# Antibody Fv substitutions against a Bacteroidota TonB C-terminal domain-containing protein

The target was a TonB C-terminal domain-containing protein from unclassified Bacteroidota.

Target sequence: MSMKKLFLIFLLLSSIPVNADKKPLIEDYDEVVATAKTAIQKSIEAPEGELYLFVQENKISGRFEFELTIHEKGLVATVFVKSNEGGSIQSQNKLKDFVKNIKFDFKMPKGKSYKFSYLFNFS

Starting Fv, numbered sequentially along each chain: VH: QVQLQQPGAELVKPGASVKLSCKASGYTFTDYKMHWVKQRPGRGLEWIGRIRPKNGQTAYNEKFKSKATLQVDKPSSTAYMQLSSLTSEDSAVYYCARSLGKKFTAMAYWGQGTTLTVSS VL: QAVVTQESALTTSPGETVTLTCRSSTGAVTNGHSVNWVQEKPDHLFTGLIGGISNRIPGVPARFSGSLIGDKAALTITGGQTEDEAIYFCALLYALTRVFGGGTKLTVL

All structures and binding effects described here were computed, not measured.

## Step 1: heavy T105N + light S34Y

Heavy T105, in CDR-H3, packed against target D28, D30 and E31 and hydrogen-bonded to D30 through side chain and backbone. Light S34, in CDR-L1, also packed against and hydrogen-bonded to D30. With both substitutions in place, the binder was predicted to fall far short of the incumbent, the starting design.

Heavy N105 hydrogen-bonded to target D28 and D30 but lost the packing. Light Y34 lay against D30 and V33 without a hydrogen bond, and heavy K103 lost its backbone bond to D30. The surroundings of D30 may suit small hydroxyl side chains, though neither substitution was isolated.

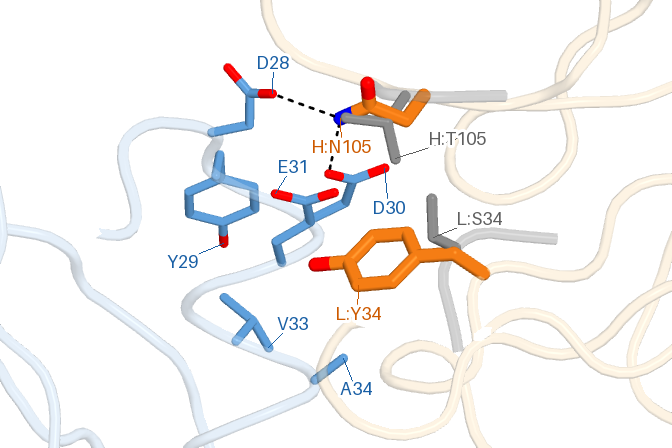
Heavy T105N + light S34Y around target D28, D30, E31 and V33, with old side chains gray, new ones orange and target residues blue. Each close-up shows one of several predicted models, with close polar atoms joined by dashes; a bond that most other predictions lack is treated as absent in the text.

## Step 2: heavy R50Y + light S34N

Heavy R50, in CDR-H2, formed a salt bridge with target E31, while light S34 bonded to D30. The modelled pair plausibly bound the target far worse.

No reliable pose emerged, so new contacts could not be read. Removing a positive charge facing this acidic patch was one possible cause.

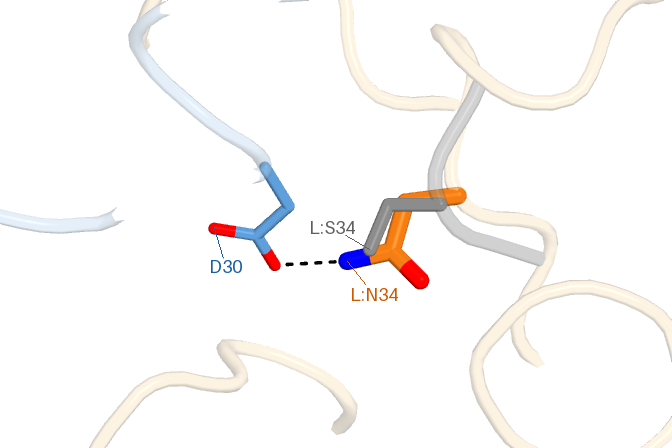
Light S34N beside target D30.

## Step 3: heavy R52Q + light G32N

Heavy R52 packed against target E27 and formed a salt bridge with D28. Light G32 only grazed V33, A34 and K37. In silico, the variant's affinity was about on par with the incumbent's, and it was not kept.

Heavy Q52 hydrogen-bonded to target E27, light N32 packed against K37, and heavy K102 gained a salt bridge with E27. These gains may have offset the lost D28 bridge and two lost hydrogen bonds, from light N31 to target K37 and light A95 to target T38.

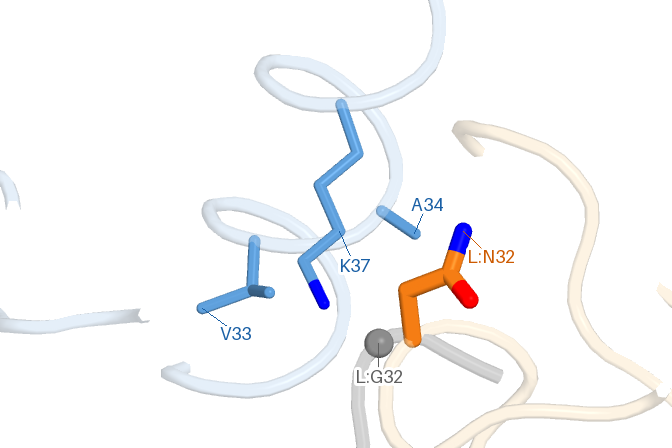
Light G32N near target V33, A34 and K37.

## Step 4: light L96K

Light L96, in CDR-L3, packed against target I26 and E31. In this model, the substitution appeared to leave the binder far worse at binding.

Light K96 touched only E31 and formed no salt bridge, while light A95 lost its backbone bond to target T38. A charged side chain probably suited this partly hydrophobic site poorly.

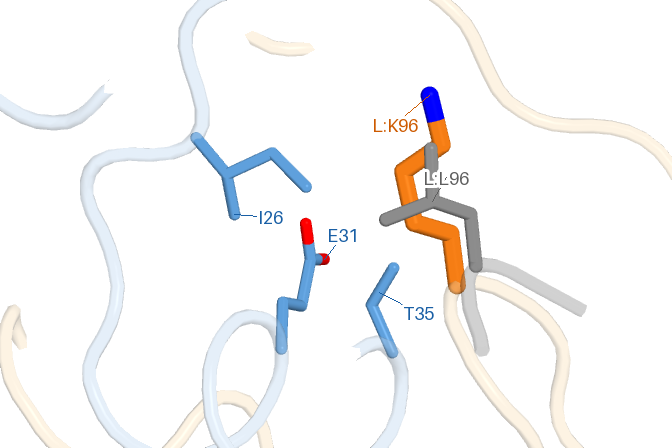
Light L96K among target I26, E31 and T35.

## Step 5: heavy K33S + heavy Q57N

Heavy K33, in CDR-H1, formed a salt bridge with target D28, and heavy Q57, in CDR-H2, hydrogen-bonded to the backbone of L25. With these substitutions, the binder was predicted to outperform the incumbent, and it took its place.

Heavy S33 scarcely reached D28. The shorter heavy N57 kept the L25 bond and added one to target E27, as did heavy N55. Better hydrogen bonding to this target loop may have outweighed the lost bridge, but the credit could not be divided.

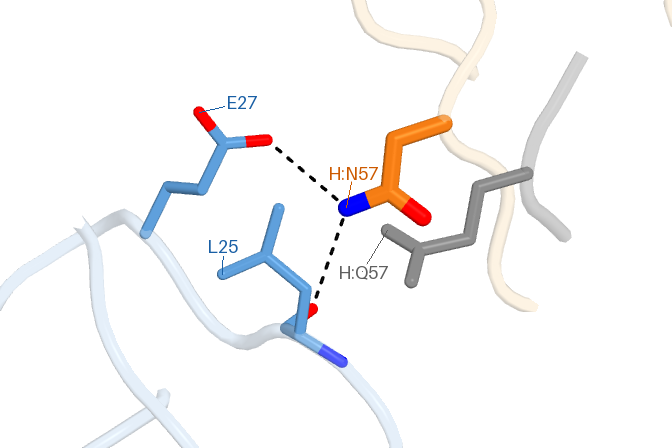
Heavy Q57N beside target L25 and E27.

## Step 6: light L96K

The substitution was now made in the new incumbent, where light L96 still packed against target I26 and E31. The computed variant plausibly bound far worse.

This time light K96 kept both contacts, although heavy N57 lost its bond to target E27. Lost I26 contact therefore could not explain both lysine results. The cost of partly burying an unpaired charge would fit both.

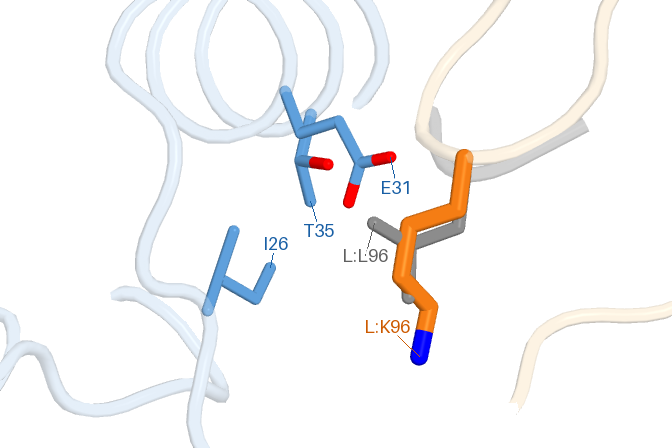
Light L96K with target I26, E31 and T35.

## Step 7: light S34G + light R98Q

Both old residues held target D30, light S34 by a hydrogen bond and packing, and light R98, in CDR-L3, by a salt bridge. In silico, affinity declined sharply relative to the incumbent.

Light G34 hardly met D30, light Q98 made no stable target contact, and heavy N57 lost its E27 bond. Taking two partners from one carboxylate was probably costly.

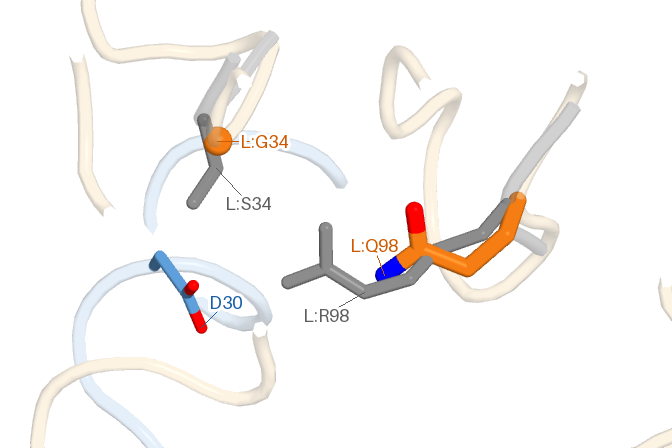
Light S34G + light R98Q around target D30.

## Step 8: heavy A106N + light A95V

Heavy A106 only brushed target D30, and light A95 at this point packed against T35 alone. In this model, the pair appeared to make the binder better at binding, and both were carried forward.

Heavy N106 remained marginal, while light V95 packed against both T35 and T38. Light R98 also moved its salt bridge from target D30 to E31. Valine's extra methyl groups may have fitted the helical threonines more fully, though it was not tested alone.

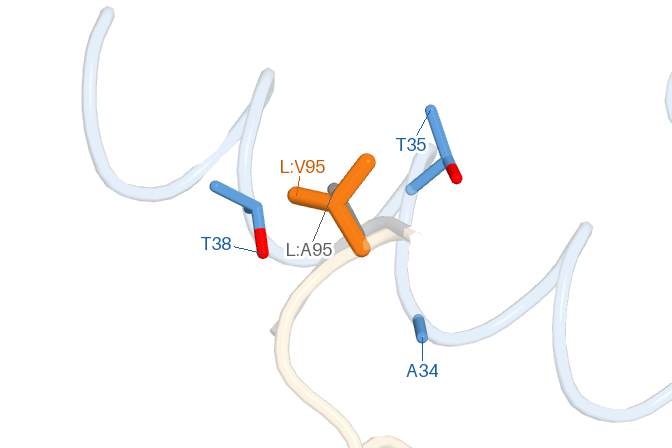
Light A95V against target A34, T35 and T38.

## Step 9: light N31D

Light N31, in CDR-L1, hydrogen-bonded to target K37. With aspartate in place, the binder was predicted to outperform the incumbent and replaced it.

Light D31 formed a salt bridge with K37. Aspartate is nearly the same shape as asparagine, so it likely added charge attraction without disturbing the fit.

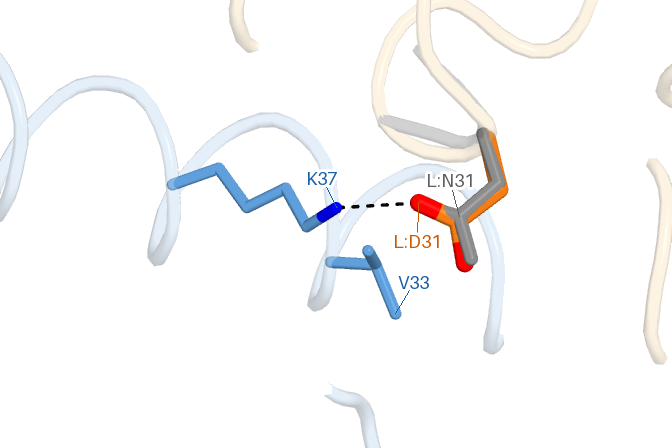
Light N31D near target V33 and K37.

## Step 10: light R98I

Light R98 packed against target E31 and formed a salt bridge with it. As modelled, the isoleucine variant plausibly bound far worse.

Light I98 had no lasting contact with the target, and a few new CDR-H3 contacts did not compensate. This single substitution suggested that the position needed arginine's reach and charge, consistent with step 7.

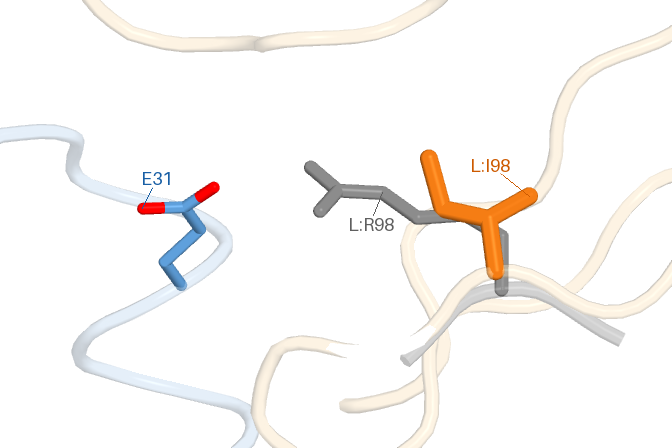
Light R98I near target E31.

## Step 11: heavy R50K + heavy K103S

Heavy R50 paired with target E31. Heavy K103, in CDR-H3, packed against Y29 and made a backbone-to-backbone hydrogen bond with D30. In silico, the variant's affinity dropped below the incumbent's.

Heavy K50 formed salt bridges with both D28 and E31. Heavy S103 lost the packing, and its backbone bond shifted to Y29. Losing the long side chain against the aromatic ring may have mattered, but the lysine at heavy 50 could also have contributed.

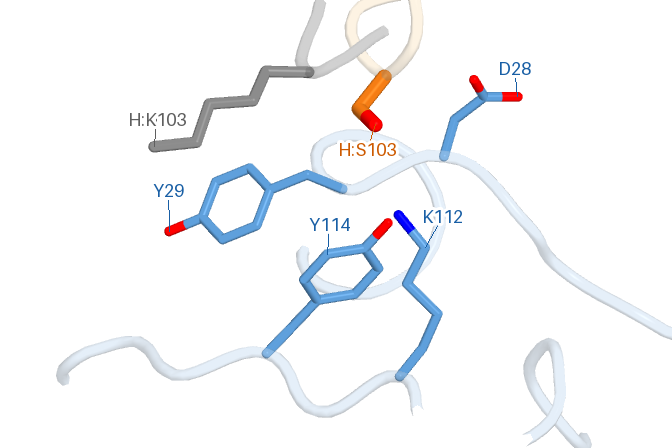
Heavy K103S near target D28, Y29, K112 and Y114.

## Step 12: light D31S

Light D31 held the salt bridge with target K37. In this model, serine appeared to leave the binder far worse at binding.

Light S31 retained only a backbone hydrogen bond involving K37. Together with step 9, this pointed to negative charge as the useful feature here.

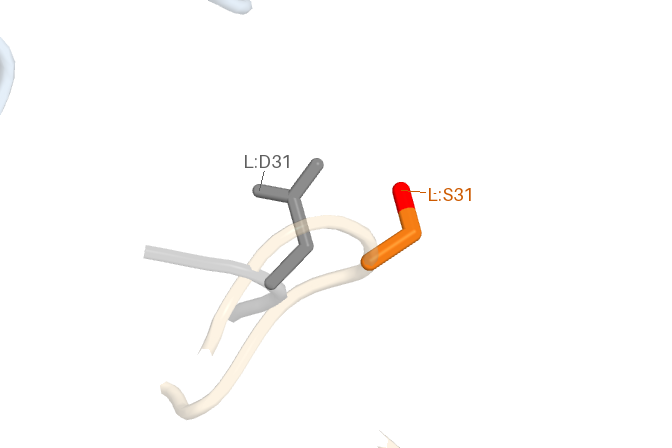
Light D31S, with the old binder laid onto the new pose and no target residue close enough to be drawn.

## Step 13: light G32K + light R98F

Light G32 skimmed target V33, A34 and K37, and light R98 was paired with E31. With both substituted, the binder was predicted to underperform the incumbent by a wide margin.

The complex could not be modelled with confidence. Losing light R98 might have sufficed, given step 10, and a lysine near target K37 may have added repulsion.

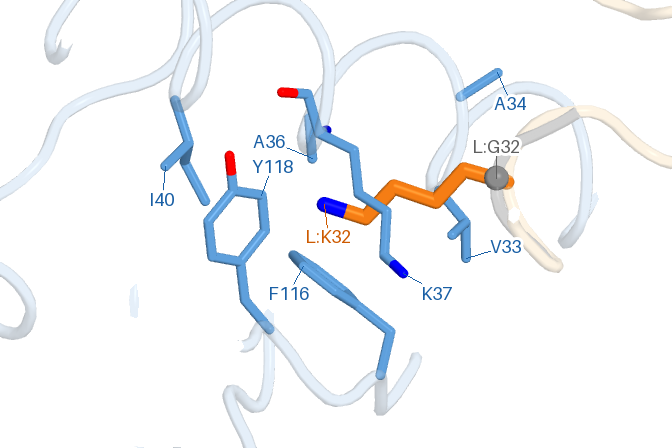
Light G32K, with the variant laid onto the earlier design's pose, near target V33, A34 and K37.

## Step 14: heavy F104K

Heavy F104 made only glancing contact with target Y29 and D30. The computed lysine variant plausibly bound worse.

Heavy K104 stayed at the margin of D28 and D30. Its neighbor, heavy K103, lost its Y29 packing, moved its backbone bond from D30 to Y29 and approached the like-charged target K112. The phenylalanine may have served mainly to position CDR-H3.

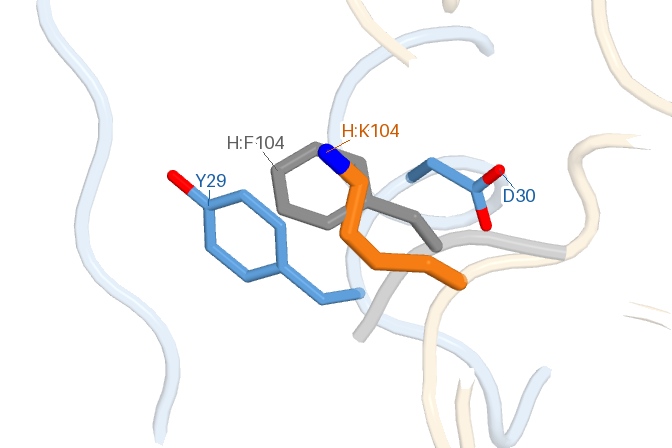
Heavy F104K near target Y29 and D30.

## Step 15: heavy R52H + light L96Y

Heavy R52 packed against target E27 and by now formed salt bridges with both E27 and D28. Light L96 rested on I26 and E31. In silico, affinity declined relative to the incumbent.

Heavy H52 kept the packing but replaced the bridges with a hydrogen bond to D28, and light Y96 lost I26. Either could have contributed, although step 3 suggested that losing heavy R52 could be offset.

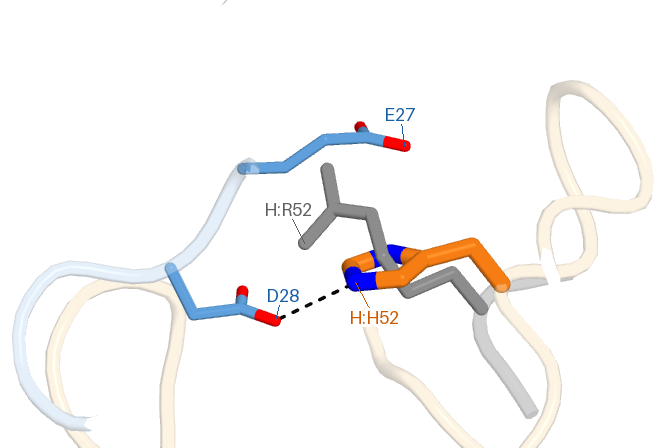
Heavy R52H beside target E27 and D28.

## Step 16: heavy R50H + heavy R52K

These two arginines supplied CDR-H2's salt bridges, heavy R50 to target E31 and heavy R52 to E27 and D28. In this model, the pair appeared to leave the binder far worse at binding.

Heavy H50 hardly reached E31, heavy K52 bridged only D28, and heavy N57 lost its bond to the target L25 backbone. The shorter side chains apparently covered the acidic patch less well.

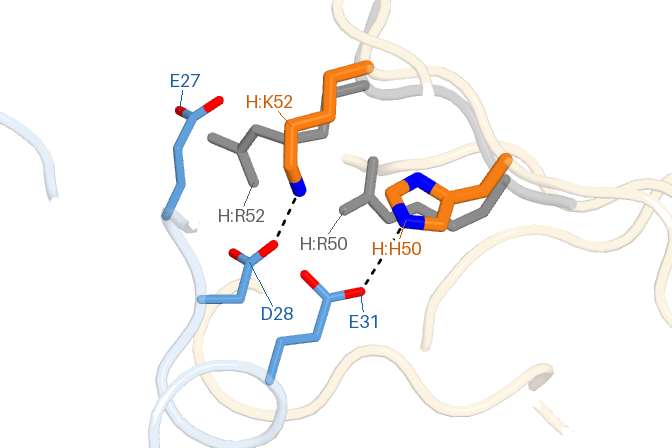
Heavy R50H + heavy R52K facing target E27, D28 and E31.

## The resulting design

The best design was the incumbent from step 9, carrying heavy K33S + heavy Q57N + heavy A106N + light N31D + light A95V. It was predicted to bind far better than the start, with a confidently modelled interface.

Final sequence: VH: QVQLQQPGAELVKPGASVKLSCKASGYTFTDYSMHWVKQRPGRGLEWIGRIRPKNGNTAYNEKFKSKATLQVDKPSSTAYMQLSSLTSEDSAVYYCARSLGKKFTNMAYWGQGTTLTVSS VL: QAVVTQESALTTSPGETVTLTCRSSTGAVTDGHSVNWVQEKPDHLFTGLIGGISNRIPGVPARFSGSLIGDKAALTITGGQTEDEAIYFCALLYVLTRVFGGGTKLTVL

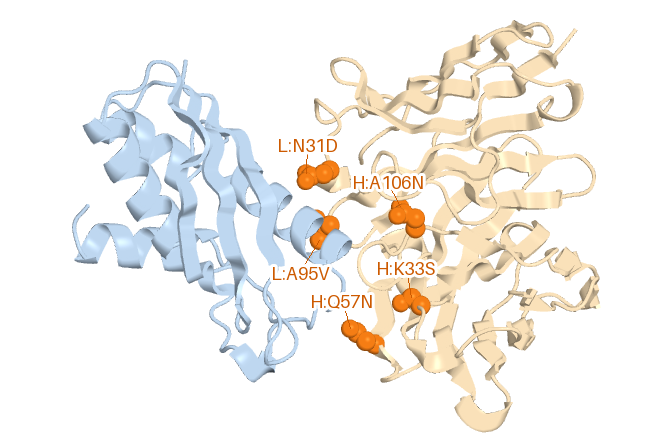
The whole final complex, with the target pale blue, the binder pale orange and side chains that differ from the start as orange spheres.

## What this target wants from a binder

The site ran from the target's L25–D28 loop into the Y29–T38 helix, and the predictions favored matching its charges locally. Arginines at heavy 50, heavy 52 and light 98 served acidic E27, D28 and E31, while aspartate at light 31 served K37. Single substitutions supported light R98 and light D31 most directly.

The favored design met target D30 with small hydroxyl residues, heavy T105 and light S34, and bonded to the loop through heavy N55 and N57. Aliphatic light L93, V95 and L96 covered the helix and I26. Heavy K103 lay against target Y29, apparently supported by heavy F104.

The predictions argued against removing the charge at light 31 or light 98 and, from paired substitutions only, against replacing heavy R50 or light S34. They also disfavored lysine at light 96 or heavy 104, so positive charge was not useful merely because target acids lay nearby.